Engineer: The surface this antibody Fv covers, on a DNA polymerase ligase (LigD)-like protein from Pseudokineococcus, is a short helix with its neighbouring loops and strands.

The target, possibly one domain of the protein, is: MRPSFVLHDHRRPTHHLDLRLEEDGVLRSWALPRGLPGRAGDRRLAVAVPDHDLDHLAYEDDDKSVADTGWWEEHSRDERRLVLTLHGRGAPRRYALVRTSRDWLLLLTTQQP

The starting heavy chain (HC) and light chain (LC) are: VH: QVQLVQSGAEVKKPGSSVKVSCKASGGTLSKLFLSWVRQAPGQGLEWMGWIIPMSGTANYAQKFQGRVIITADESSNTAYMELNSLKSEDTAVYYCAKLILVKGPDGKYYSTLYLAIWGQGTMVTVSS VL: DIVLTQTPLSLPVSLGDQASISCRSSQSLLSIEGNNYLHWYLQKPGQSPKLLIYKASNRLSGVPDRFSGSGSGTDFTLKISRVEAEDLGVYFCSQTIQFPPVTFGAGTKLELK

Here is the predicted structure of the unmutated complex.
Amino acid sequence: MRPSFVLHDHRRPTHHLDLRLEEDGVLRSWALPRGLPGRAGDRRLAVAVPDHDLDHLAYEDDDKSVADTGWWEEHSRDERRLVLTLHGRGAPRRYALVRTSRDWLLLLTTQQP
Amino acid sequence: QVQLVQSGAEVKKPGSSVKVSCKASGGTLSKLFLSWVRQAPGQGLEWMGWIIPMSGTANYAQKFQGRVIITADESSNTAYMELNSLKSEDTAVYYCAKLILVKGPDGKYYSTLYLAIWGQGTMVTVSS
Amino acid sequence: DIVLTQTPLSLPVSLGDQASISCRSSQSLLSIEGNNYLHWYLQKPGQSPKLLIYKASNRLSGVPDRFSGSGSGTDFTLKISRVEAEDLGVYFCSQTIQFPPVTFGAGTKLELK
Repeated sequence: MRPSFVLHDHRRPTHHLDLRLEEDGVLRSWALPRGLPGRAGDRRLAVAVPDHDLDHLAYEDDDKSVADTGWWEEHSRDERRLVLTLHGRGAPRRYALVRTSRDWLLLLTTQQP
Repeated sequence: QVQLVQSGAEVKKPGSSVKVSCKASGGTLSKLFLSWVRQAPGQGLEWMGWIIPMSGTANYAQKFQGRVIITADESSNTAYMELNSLKSEDTAVYYCAKLILVKGPDGKYYSTLYLAIWGQGTMVTVSS
Repeated sequence: DIVLTQTPLSLPVSLGDQASISCRSSQSLLSIEGNNYLHWYLQKPGQSPKLLIYKASNRLSGVPDRFSGSGSGTDFTLKISRVEAEDLGVYFCSQTIQFPPVTFGAGTKLELK
């Protein structure tokens, strides 16, 4: 089974991305005020936000559109770190979501598939 | 307004394969989910699987896992469903269906996971 | 998989009658955001299914107001206040709270006595 993901391009309150991962019948969600990391070593803030209904996978309005969508796979997880690959429109990209004391960080891993 | 136009009826022998096409006109397939649903004569609707054309990601109902292949070709604006190892019980009308934007009470448009636009259906008959 | 049980399977009516069709779900269709992901379709003879009601009670644009949907959780009802000839056909309920797969009820055939 290939769980879905969506990356929303969201223009309010300020322009940012939202990453949403299907898990346990809901969309686990993070706001990405500075978007995705472009290269290894980049660290991007990820702000955990409330879960959404799966209906949100396809959601669009005047302020929010689907920037990318597809499936994701988990490689490892513990209480502070989730390593995953996003399989979207382009080449698969592998990330780490790392919990800090207040928020999360999204990093591009050095090894890519 | 988007329309889904499917390929014509087919008569097949047991053990063979069928590939049904679903072409969008008046819009694109490139976003969101496209489902395949079948209906045996006098029977109900059975969801087979879906594809996200943007990424080529497909998911299948367990019953069809290993026998069905769903694909999409963005350049031709066409999705395909291939069903292998056909049996007489695969005799059915096969539909493609997709989501639409629904205007909410606030005047904004929302995409939803409801199957709102259906192709005309493709009859596939499996007989010896 | 979520099983949807429709009753009755056949509903003979005279034109002008009130009709009531039940759909019962094996699991709750009520989401974390308070939505009931139960939808109603009509399939007229020789035609593709057409969406009538989404999220239990919302009529799709163009659907006459004689159609109304109600219910929450596991029990849902579609009512037609005054059946017209164009309403004859097979009615299906469907759920999208949990997928894959999207599942359908077996159908209720609304037919003339």

What holds them together?

Analyst: Every structure and outcome here is a computed prediction, untested by experiment. Numbering runs sequentially along each chain. The target's helix spans L54 to A58, with acidic D53 and E60 in the flanking loops. HC L32, F33 and L113 and LC F99 lie against the helix, while LC CDR1 surrounds target D53. The starting design is our first baseline.

Engineer: Tighter or looser binding after HC Y110F?

Analyst: Neither, really, in the prediction. This CDR3 ring rests against target Y59 with or without its hydroxyl, so that group seems dispensable. The baseline stays.

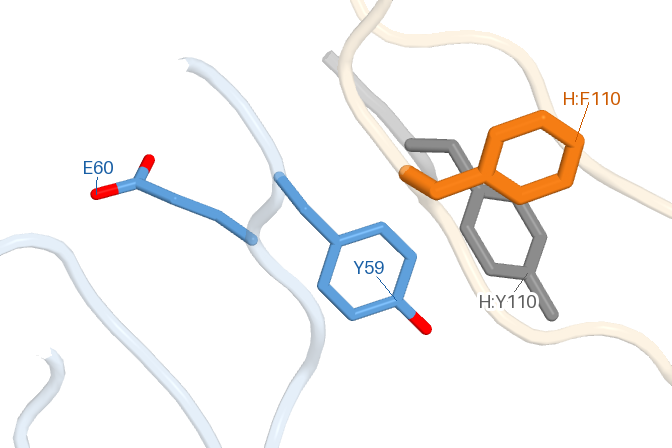
HC Y110F beside target Y59 and E60, with the old side chain in gray, the new one in orange and target residues in blue. Only one of the repeated predictions is pictured each time, with dashes for its possible hydrogen bonds; only those that persist from model to model count as bonds in the text.

Engineer: Is HC N59D predicted to strengthen or weaken binding?

Analyst: To weaken it, so it is dropped. The CDR2 asparagine hydrogen-bonds to the backbone of target R2. Aspartate instead forms a salt bridge with R2 and touches target M1, while HC A58 picks up a backbone hydrogen bond to R2. Those contacts look favorable and don't explain the decline, though extra negative charge may suit this acidic surface poorly.

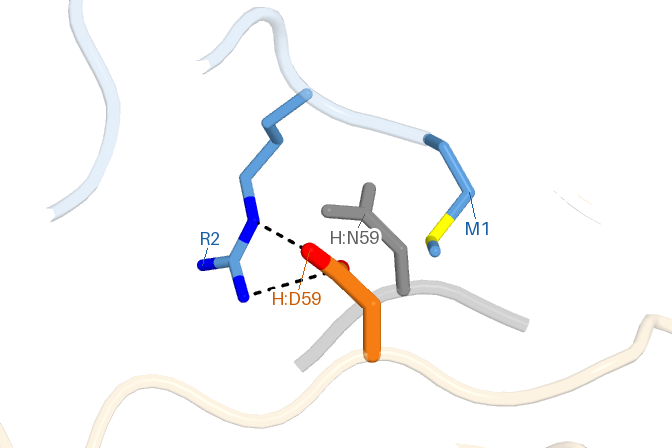
HC N59D with target M1 and R2.

Engineer: Would HC L101K disrupt binding?

Analyst: No, it enhances predicted binding and becomes the baseline. Neither leucine nor lysine makes a lasting target contact from this CDR3 position, although HC Y110 now reaches target D61. The benefit may come from longer-range attraction to the target's acidic residues, or from a shift in the loop.

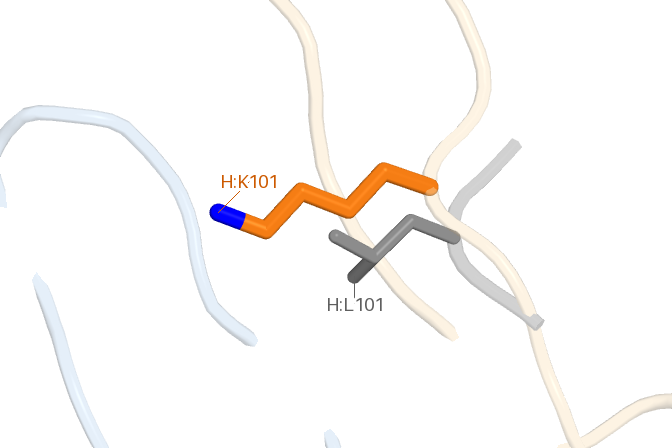
HC L101K, with no target residue near enough to be drawn.

Engineer: Does LC P100D make binding tighter or looser?

Analyst: Neither, as modelled. Aspartate lies against target M1, just as this CDR3 proline does. HC W47 and N59 also meet M1, and the HC A58 backbone bonds to target R2, but with no net benefit. Proline stays in the baseline.

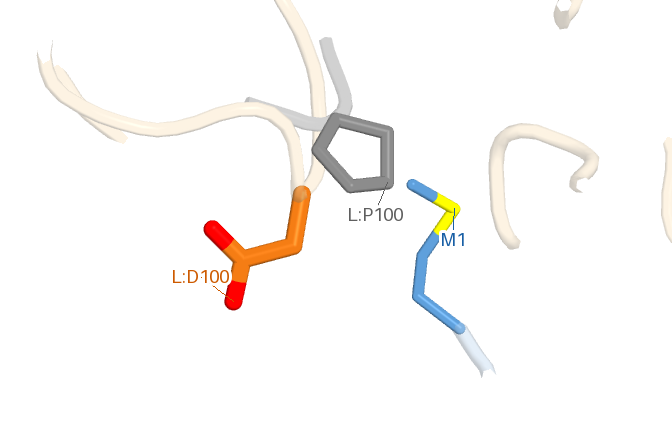
LC P100D next to target M1.

Engineer: Should we expect HC S111L to strengthen or weaken binding?

Analyst: It is predicted to weaken it. This CDR3 serine hydrogen-bonds to the backbone of target A58 and E60. Leucine loses those bonds and merely leans on E60, while HC I52 lets go of target T69 and HC Y110 of target D61. A small polar side chain probably fits better against exposed backbone, and we keep serine.

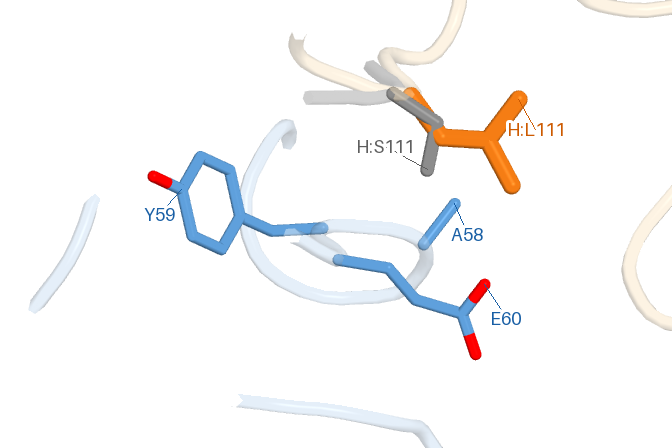
HC S111L with target A58, Y59 and E60.

Engineer: Would HC Y110K disrupt binding?

Analyst: No, predicted binding looks undisturbed, and the baseline is unchanged. Lysine keeps tyrosine's contact with target Y59 but loses D61, and HC I52 slips off target T69. Together with the phenylalanine result, this suggests a tolerant position where added positive charge brings no clear gain.

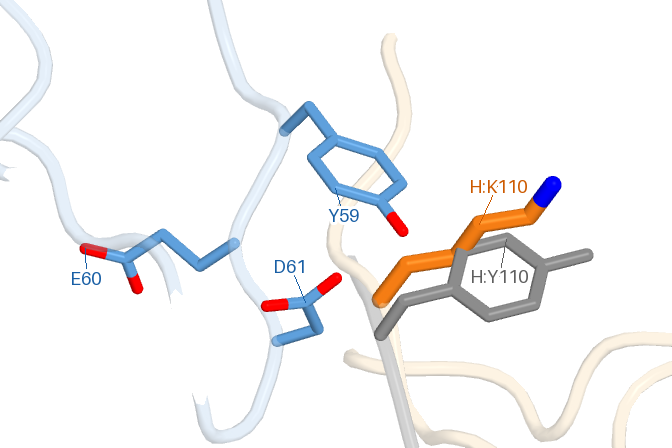
HC Y110K with target Y59, E60 and D61.

Engineer: Tighter or looser with LC P100R?

Analyst: Tighter, by the prediction, and it joins HC L101K in the baseline. Arginine preserves proline's contact with target M1, hydrogen-bonds to the backbone of target R2 and forms a salt bridge with target E22. Since aspartate makes little difference here, the gain likely comes from arginine's reach and positive charge rather than from removing proline.

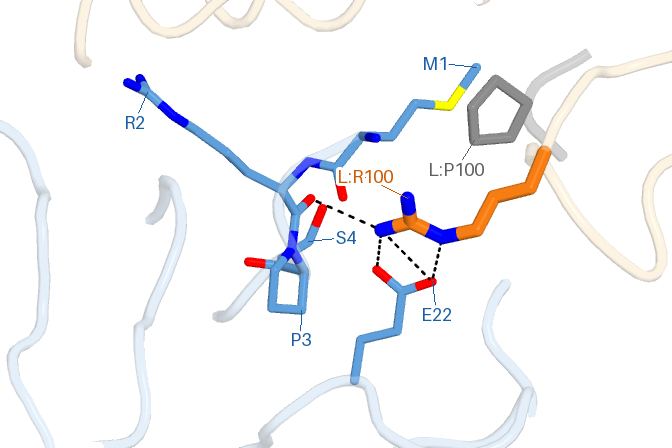
LC P100R among target M1, R2, P3, S4 and E22.

Engineer: Is the HC M54T candidate predicted to bind more strongly or more weakly?

Analyst: More weakly, so methionine stays. From CDR2 it stretches across target V66, D68 and R89, whereas threonine only grazes target T69 and R89. A long, flexible, nonpolar side chain apparently covers this strand and loop in a way that a short, branched one cannot.

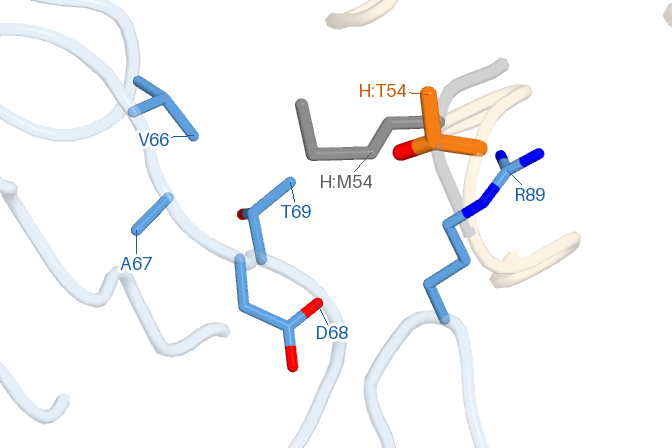
HC M54T with target V66, A67, D68, T69 and R89.

Engineer: Would HC Y114A disrupt binding?

Analyst: Yes, predicted binding suffers, and the mutation is not kept. The CDR3 tyrosine only brushes target D55, and alanine has no persistent contact. A salt bridge between LC K55 and target D55 even reappears. The contacts don't account for the loss, but the ring may help support the loop.

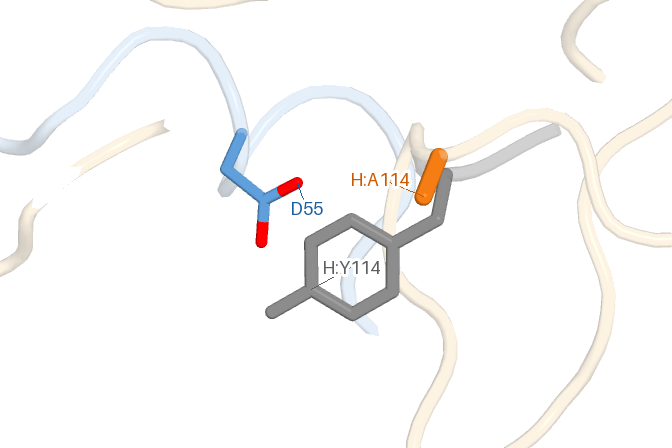
HC Y114A near target D55.

Engineer: After LC S31G, is binding tighter or looser?

Analyst: It is modelled as tighter, and this candidate is the new baseline. The CDR1 serine hydrogen-bonds to target D53, which glycine hardly touches. Elsewhere, HC K101 now forms a salt bridge with target E60 and a hydrogen bond to the backbone of target A58. HC Y110 leaves target Y59, and HC S111 and L113 lose backbone hydrogen bonds to target E60 and D55, respectively. Glycine's small size or flexibility may let the Fv settle differently, which would outweigh the lost bonds.

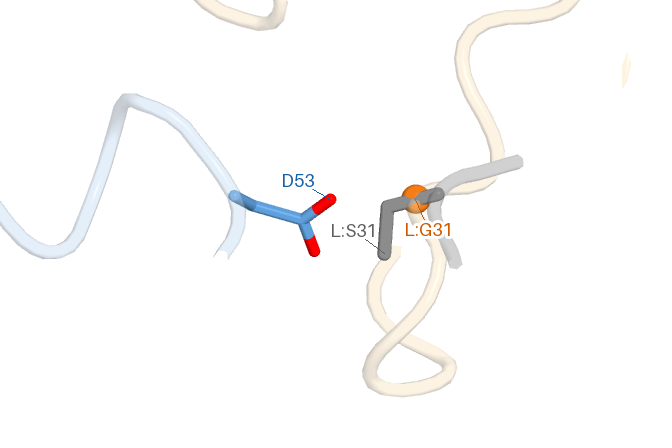
LC S31G beside target D53.

Engineer: Is HC N59V predicted to strengthen or weaken binding?

Analyst: Neither; predicted binding stays about the same, and asparagine remains. Valine gives up the contact with target M1 and the hydrogen bond to R2. In HC CDR3, K101 and Y114 lose hydrogen bonds to the target's helix, while S111 regains bonds to the backbone of target A58 and E60, and Y110 returns to target Y59. So the R2 bond seems expendable, and aspartate's penalty, on an earlier baseline, may have more to do with charge.

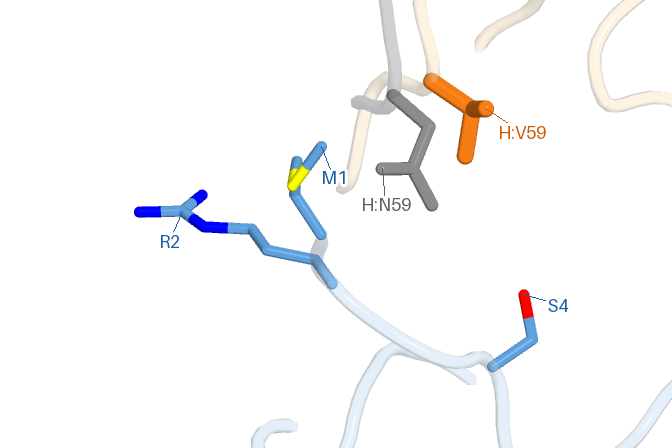
HC N59V with target M1, R2 and S4.

Engineer: Would LC I97W disrupt binding?

Analyst: Yes, in the prediction it does, so we keep isoleucine. Either residue at this CDR3 position only skims target L54. With tryptophan, HC K101 loses its bond to target A58 and its close fit against E60, and HC N59 loses its bond to target R2. HC L32, Y110 and S111 gain contacts, but the bulky ring may be displacing neighbouring loops without adding any grip of its own.

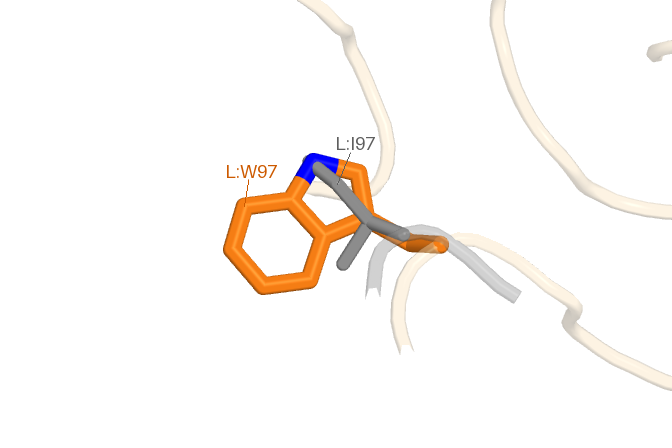
LC I97W, with no target residue within drawing range.

Engineer: Tighter or looser for HC K101D?

Analyst: Looser, as computed, so lysine stays. Its salt bridge to target E60 and hydrogen bond to target A58 both go, and aspartate puts a negative charge near E60. HC N59 also loses its bond to target R2, while LC I32 gains contact with target V26. Lysine beats both leucine and aspartate here, which points to a preference for positive charge.

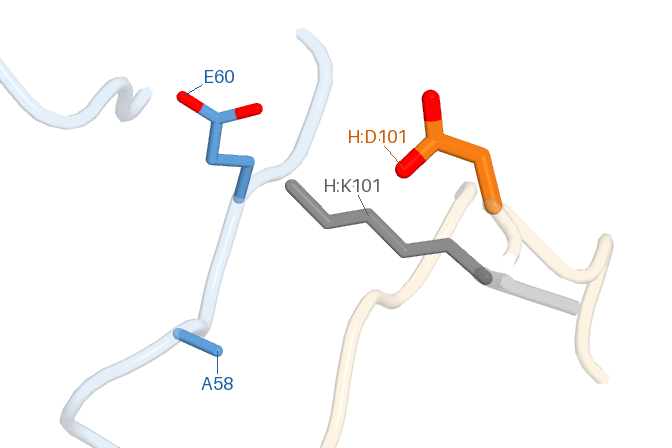
HC K101D with target A58 and E60.

Engineer: Is LC G31Y expected to strengthen or weaken binding?

Analyst: It is expected to weaken it greatly, and glycine stays. Where glycine scarcely meets target D53, tyrosine presses against D53 and V26 and hydrogen-bonds to the backbone of target G25. But HC K101 loses its bond to target A58 and its close fit against E60, and HC N59 its bond to target R2, despite gains at HC L32, Y110 and S111. Glycine does better than both serine and tyrosine, suggesting that bulk here keeps the rest of the Fv from seating well.

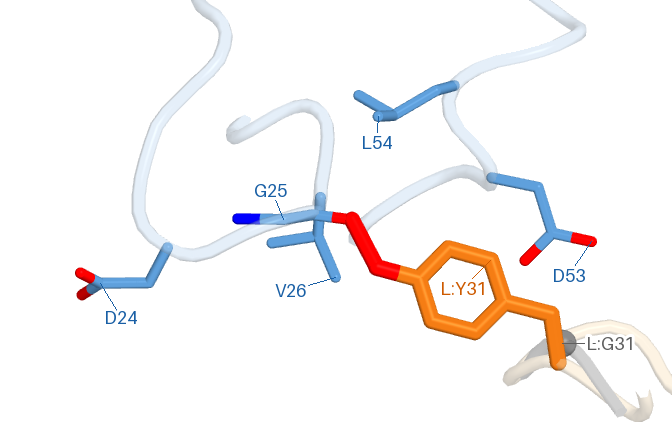
LC G31Y with target D24, G25, V26, D53 and L54.

Engineer: Which design comes out best overall?

Analyst: The one carrying HC L101K, LC P100R and LC S31G. It is predicted to bind far better than the starting design, with a confidently modelled interface.

Its sequences are: VH: QVQLVQSGAEVKKPGSSVKVSCKASGGTLSKLFLSWVRQAPGQGLEWMGWIIPMSGTANYAQKFQGRVIITADESSNTAYMELNSLKSEDTAVYYCAKLIKVKGPDGKYYSTLYLAIWGQGTMVTVSS VL: DIVLTQTPLSLPVSLGDQASISCRSSQSLLGIEGNNYLHWYLQKPGQSPKLLIYKASNRLSGVPDRFSGSGSGTDFTLKISRVEAEDLGVYFCSQTIQFRPVTFGAGTKLELK

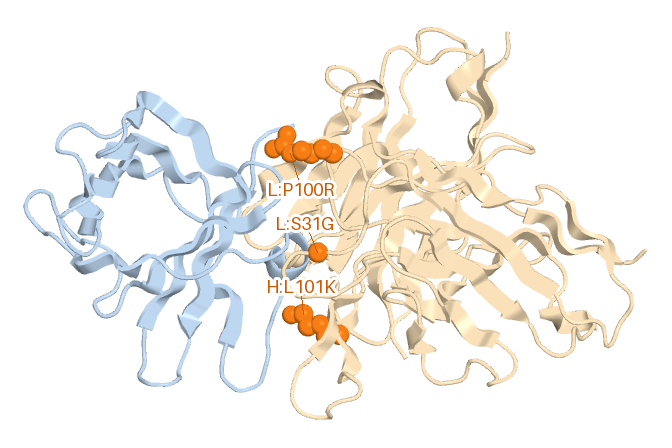
The whole final complex, with the target in pale blue, the binder in pale orange and the side chains that differ from the start as orange spheres.

Engineer: So what does this target want from a binder?

Analyst: The predictions favor long, positive side chains placed to reach its acidic residues: lysine at HC 101 for target E60 and arginine at LC 100 for target E22. They also favor glycine at LC 31, methionine over threonine at HC 54, serine over leucine at HC 111, and tyrosine over alanine at HC 114, which ends up against target D55 and A58.

Several unmutated positions also carry the modelled interface. HC L32, HC F33 and LC F99 cover the helix with nonpolar side chains, LC E33 and Y37 hydrogen-bond to target D53, and LC K55 pairs with target D55. HC 110 tolerates phenylalanine or lysine, and HC 59 tolerates valine.

The predictions argue against aspartate at HC 59 or 101, and against large aromatic rings at LC 31 or 97, even where the new side chain makes contacts of its own.